A nanobody against a DUF2716 domain-containing protein

Our target was a DUF2716 domain-containing protein from Oscillospiraceae. The site lay mostly in loops and mixed acidic, aromatic and polar side chains.

Target sequence: MQIILDEKEYLEIWDKVYAEYRFQREADEWLQLPLPHKKYRLRQLWTDEQEQLVNSIFSRLCPQTMYALDWQHDCFLFSPAENIPQNYWFHDTERNCNVYFPCYYPNGDFHFFLSSDRQLGLFGHPWREEIYVMGNALIAEFDHMQDQLDLAECP

Starting nanobody: QLQLQESGPGLVKPSETLSLTCTVSGGPNLFLGYWFSWIRQPPGKGLEWIGHILNKGKKYYNPSLENRVTISVDTSKNQFSLKLSSVTAADTAVYYCARVKSLGGYDFEIDYRGQGTLVTVSS

Predicted starting complex, target first:
Amino acid sequence: MQIILDEKEYLEIWDKVYAEYRFQREADEWLQLPLPHKKYRLRQLWTDEQEQLVNSIFSRLCPQTMYALDWQHDCFLFSPAENIPQNYWFHDTERNCNVYFPCYYPNGDFHFFLSSDRQLGLFGHPWREEIYVMGNALIAEFDHMQDQLDLAECP
Amino acid sequence: QLQLQESGPGLVKPSETLSLTCTVSGGPNLFLGYWFSWIRQPPGKGLEWIGHILNKGKKYYNPSLENRVTISVDTSKNQFSLKLSSVTAADTAVYYCARVKSLGGYDFEIDYRGQGTLVTVSS
């Protein structure tokens, strides 16, 4: 994986999240996504096995690079084929800071996982226990794995 | 209703380790999506944050305390803890545990706070 260190690239991807997906931290509808999309309720923190199931879905659908966007933290370009461990972190000696790679579950912050062509997305809210899934192929996979991922329909 | 309860010794000798536990109760999924914090208030002074911890490994410590502080979480017991080593009289304070929401970066907003517990450092 690569940290997005180029300030222009970092700002451009977040401008798209704010402008195209209408991200609003405090709004009842915190995203307004293009169709097709579907919202699910989360019931529990995902286990390492469940995180690996999500990674296997992305490995099939996104064989190249993806964005891993952690709201107001370091963000990344990565490939699902790297099989990055859950809770992966390291100390960056050049910037003198700890770098945390976000898991697919929105643990503690907003997590936005987005294919490089922006056709597929997994976007999570940290304290509303909900995710948006964007793109027909990804929705079909999440519907198929709904029980394995402990997802519920949104009322 | 969500509740946080601090527990631990109220008196600690200088040079020893201050140890506190916060028990979180009052609902399902108490630790999902939230950070948990230790905060203190020395006599006659304002609130000072000690550190914030996420249920899976992320931790932010106040730089002024970082070399003496350990915060840990045990989600199976709905508890998180504080250890502050090598205490002096300056560490006498009311200690609070709290559940907090990220405001982005290193900024946090208190969602729920415990009643606090006085810890006195005295020989």

All structures and binding outcomes here came from computation, with nothing measured. Numbering is sequential along each chain, and every mutation was in the nanobody.

1. We began with W35R, K101I and L103V. In CDR1, W35 hydrogen-bonded to the target's G108 backbone; in CDR3, K101 rested against target W127 and L103 grazed R25, W71 and Q72. When these mutations were introduced, the predicted complex was far weaker. No reliable pose emerged to single out a culprit.

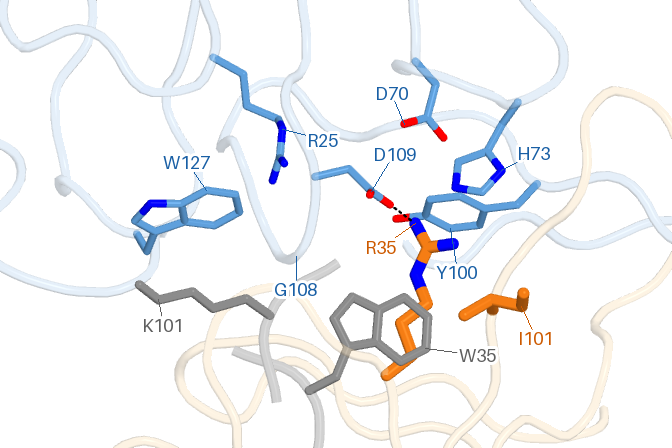
W35R and K101I, with old side chains gray, new ones orange, and target residues including G108, D109 and W127 blue. Here and below, any dashes link polar atoms that lie close in one sampled model; the text follows the consensus of the predictions, so the two can differ.

2. Next came K58Y and L103K. K58, in CDR2, formed a salt bridge with target D70 and lay against Y100, while L103 was peripheral. All told, the variant was predicted to bind far more weakly than the start. Its placement was uncertain, but losing the charge beside D70 plausibly hurt.

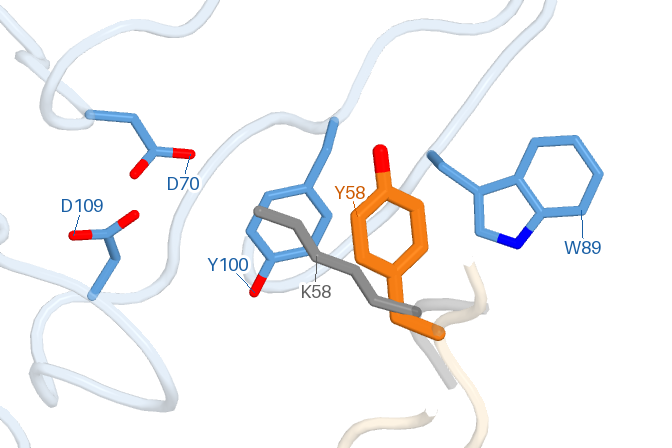
K58Y beside target D70, Y100 and D109.

3. This step combined W35Y, K56S and L103G, changing the tryptophan on target G108, a CDR2 lysine against target L45, and the peripheral leucine. By the model's reckoning, this was a far weaker binder, and the start remained the running best. Without a trustworthy pose, the cause stayed open.

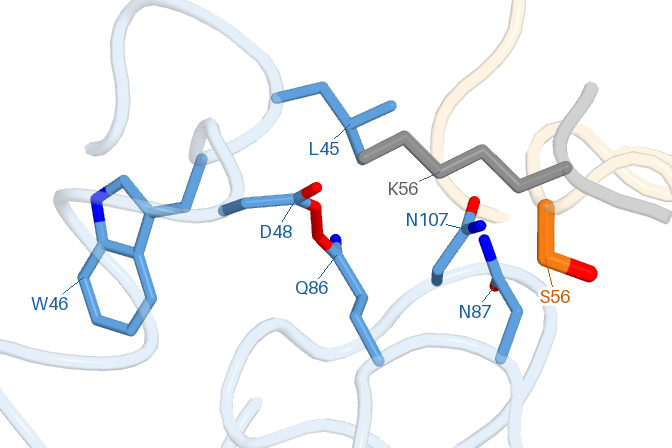
K56S overlaid on the earlier pose, near target L45, N87 and N107.

4. K56S was then paired with L32R. K56 touched target L45, and L32, in CDR1, nestled among target Q44, L45, Y105 and E129. With both introduced, the modelled complex was far tighter, making this the running best. R32 formed a salt bridge with target E129 and hydrogen-bonded to the R43 backbone. S56 skimmed target N87 and N107, and W35 gained a hydrogen bond to target D109. The added polar bonds may have helped, as may removing the lysine.

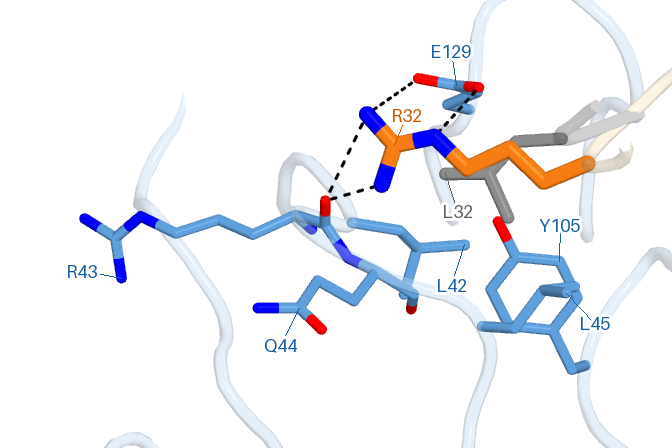
L32R among target R43, Q44, L45 and E129.

5. Then came S56N and, in CDR3, G105N. S56 only brushed target N87 and N107, as G105 did Q72 and H73. All told, the variant was predicted to bind more strongly, and both mutations were kept. N56 settled against target N87 with a hydrogen bond, and N105 bonded to target H73. The amides apparently reached polar partners that the smaller residues had hardly engaged.

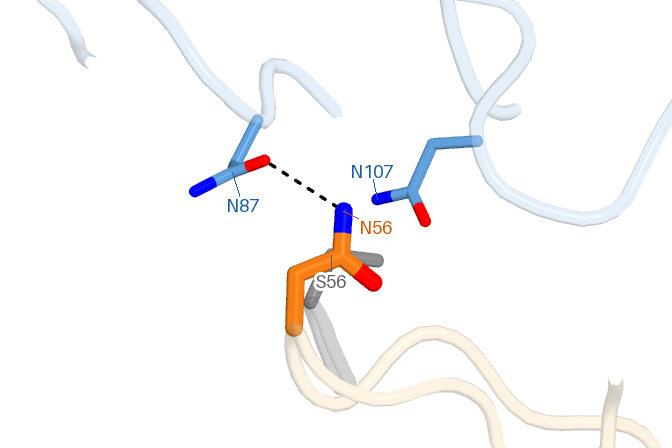
S56N beside target N87 and N107.

6. L54G and K58L both altered CDR2. L54 leaned on target N107, while K58 now bridged target D70 and D109. The model judged this a far weaker binder than the running best. It could not place the nanobody reliably; leucine cannot pair with acids, and glycine presumably gave up packing.

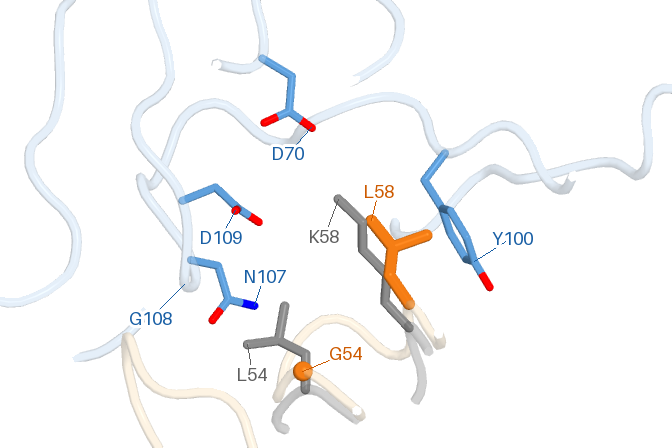
K58L and L54G overlaid on the earlier pose, near target D70, N107 and D109.

7. Here the mutations were N55Q, K58R and K101I. N55, in CDR2, hydrogen-bonded to target N107, K58 paired with the target's acids, and K101 lay on target W127. When they were introduced, the predicted complex was far weaker. R58 kept the salt bridges and added a hydrogen bond to target H73, and I101 still met W127. However, Q55 lost the N107 bond, and N56 lost its packing against target N87. The longer amide may have fitted poorly, or K101's charge may have mattered.

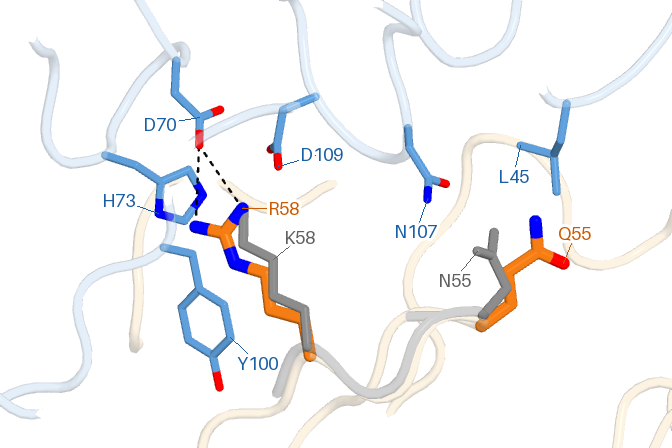
K58R and N55Q with target D70, H73, N107 and D109.

8. R32M and K58W replaced the arginine paired with target E129 and the lysine paired with target D70 and D109. Overall, computed binding was far weaker. No dependable pose resulted, perhaps because these acids were left facing uncharged, hydrophobic side chains.

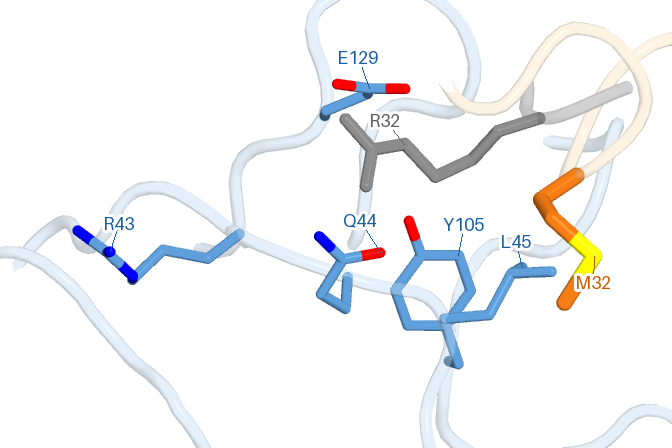
R32M overlaid on the earlier pose, near target R43, L45 and E129.

9. W35Y came next with K59I. W35 contacted target G108 and D109, and K59, in CDR2, hydrogen-bonded through its backbone to target Y100. By the model's reckoning, the variant bound far more weakly than the running best. Its pose was unresolved, though a branched isoleucine could have disturbed that backbone.

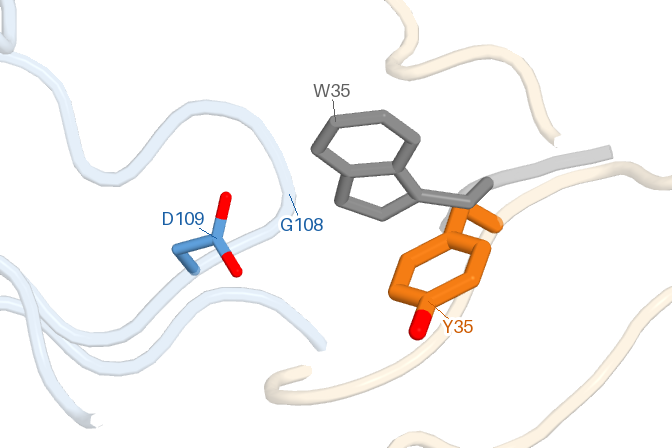
W35Y overlaid on the earlier pose, beside target G108 and D109.

10. N56L and L103E changed the asparagine bonded to target N87 and the leucine now resting on target R25 and W71. With these in place, the predicted complex was far weaker. L56 touched target L45 and N87 without the hydrogen bond, E103 made only glancing contact, and K58 lost its bridge to target D109. Each replacement probably mismatched its surroundings; the glutamate formed no salt bridge even with R25 nearby.

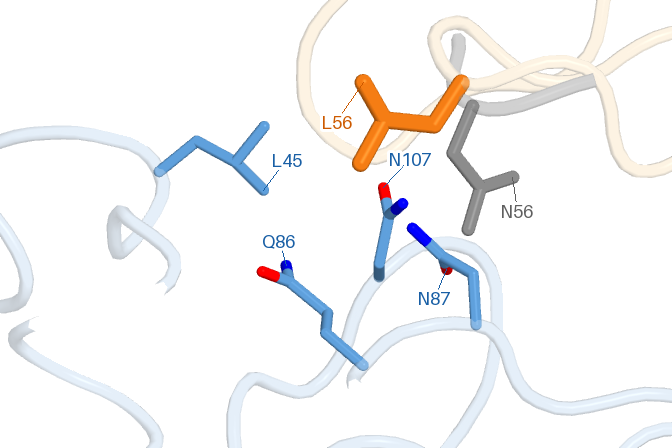
N56L near target L45, N87 and N107.

11. This step joined W35Y, N105G and Y106D. W35 bonded to target G108 and D109, and N105 to target H73, while CDR3's Y106 had no lasting target contact. All told, the variant was expected to bind far more weakly. It had no credible pose, so contacts could not explain the drop.

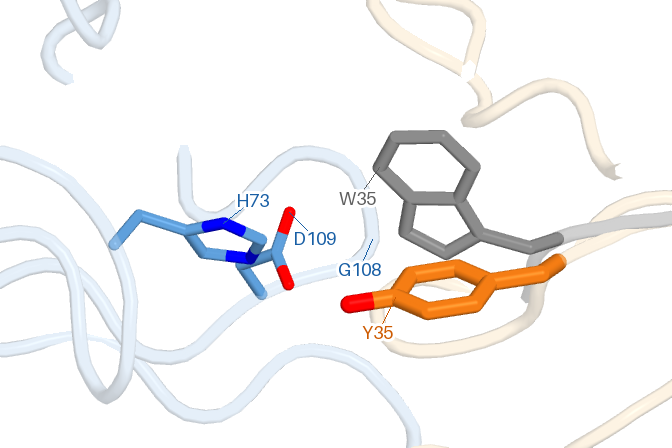
W35Y overlaid on the earlier pose, with target H73, G108 and D109.

12. R32T and K59M replaced the arginine engaging target R43 and E129 and the lysine whose backbone bonded to target Y100. The model rated this a weaker binder than the running best. T32 lay against target L45 and Y105, M59 scarcely reached Y100, and N105 switched from target H73 to Q72. Losing the backbone bond or the contact with E129 may have been responsible.

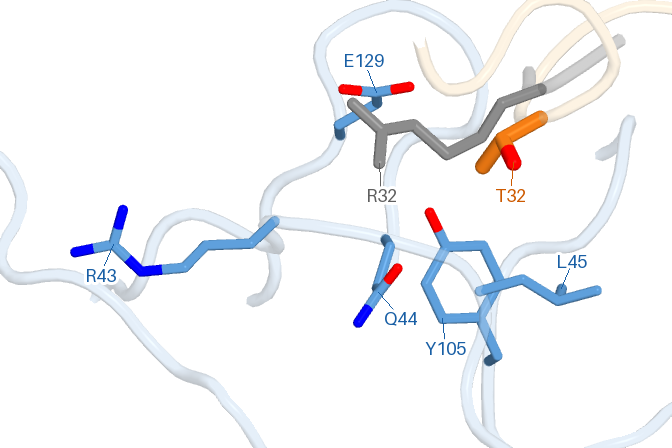
R32T among target L45, Y105 and E129.

13. Next were R32K, Y34R and Y60P. R32 paired with target E129, CDR1's Y34 lay against target W127, and CDR2's Y60 contacted target H73 and Y100. When these were introduced, the modelled complex was far weaker. No clear pose survived; losing aromatic packing and forcing proline into the backbone were both plausible causes.

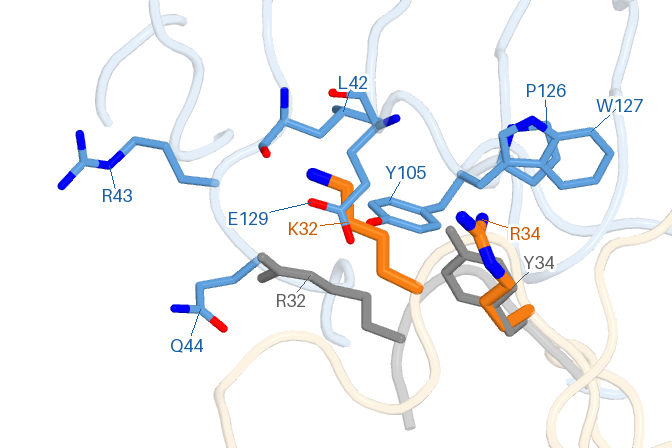
R32K and Y34R overlaid on the earlier pose, near target Y105, W127 and E129.

14. L103G and N105G removed the CDR3 side chains that lay on target R25 and W71 and bonded to H73. Altogether, predicted binding was weaker. The loop's backbone now hydrogen-bonded to target Q72, H73 and D109, but K58 lost its D109 bridge, and W35 and N56 lost some packing. The new bonds seemingly did not repay those losses and the added flexibility.

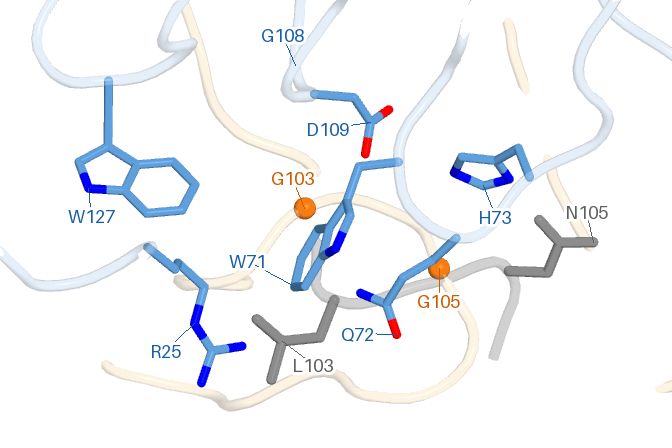
L103G and N105G with target R25, W71, Q72 and H73.

15. R32L, W35Y and K58R changed the residues facing the target's E129, its G108 and D109, and its D70 and D109, respectively. By the model's reckoning, this was a stronger binder than the running best, which it replaced. L32 gave up the salt bridge but fitted against target L45, Y105 and E129. Y35 kept the packing and the D109 hydrogen bond. R58 retained the salt bridges and also lay against target H73 and bonded to it. Arginine's broad charged group may have helped, but no mutation was tested alone. W35Y and K58R had both appeared in losing variants, so their company evidently mattered.

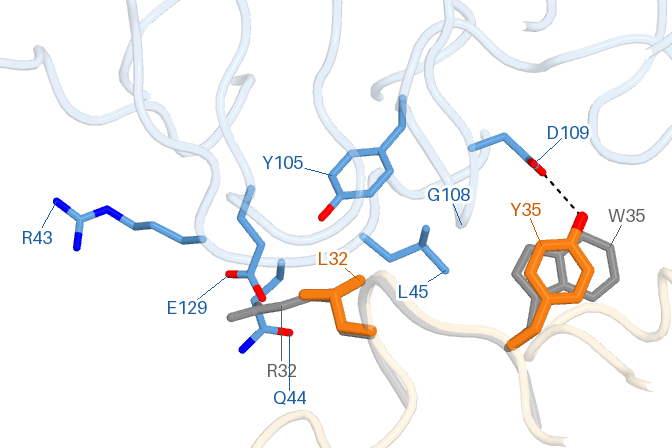
R32L and W35Y with target L45, Y105, G108, D109 and E129.

That design was the overall best, predicted to bind far more strongly than the start. It carried W35Y, K56N, K58R and G105N, with position 32 back at leucine.

Final nanobody: QLQLQESGPGLVKPSETLSLTCTVSGGPNLFLGYYFSWIRQPPGKGLEWIGHILNNGRKYYNPSLENRVTISVDTSKNQFSLKLSSVTAADTAVYYCARVKSLGNYDFEIDYRGQGTLVTVSS

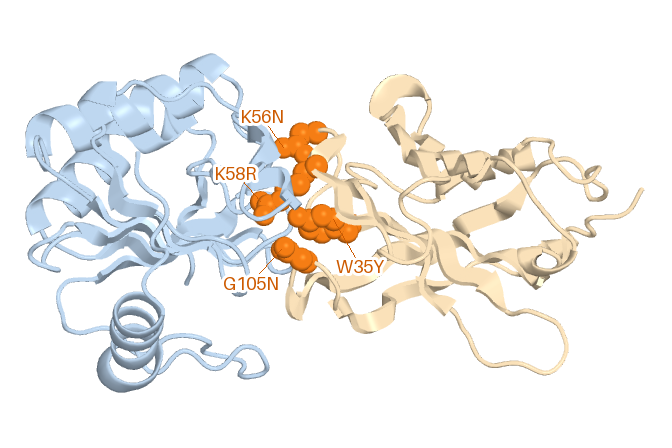
The final complex, with the target pale blue, the nanobody pale orange, and side chains differing from the start as orange spheres.

So what did this target want? The predictions favored a positive side chain at nanobody position 58, facing target D70 and D109, and an aromatic hydrogen-bond donor at 35, against target G108 and D109. They favored asparagines at 55, 56 and 105 for target N107, N87 and H73, and leucines at 54 and 103 for packing. Position 32 accommodated leucine or arginine. The best designs also kept Y34 and K101 against target W127, and K59 and Y60 beside target Y100.

The predictions argued against removing the charge at 58, putting hydrophobic residues at 59 or 101, or trimming the packing leucines to glycine. Because mutations always came in groups, each of these preferences remained an inference.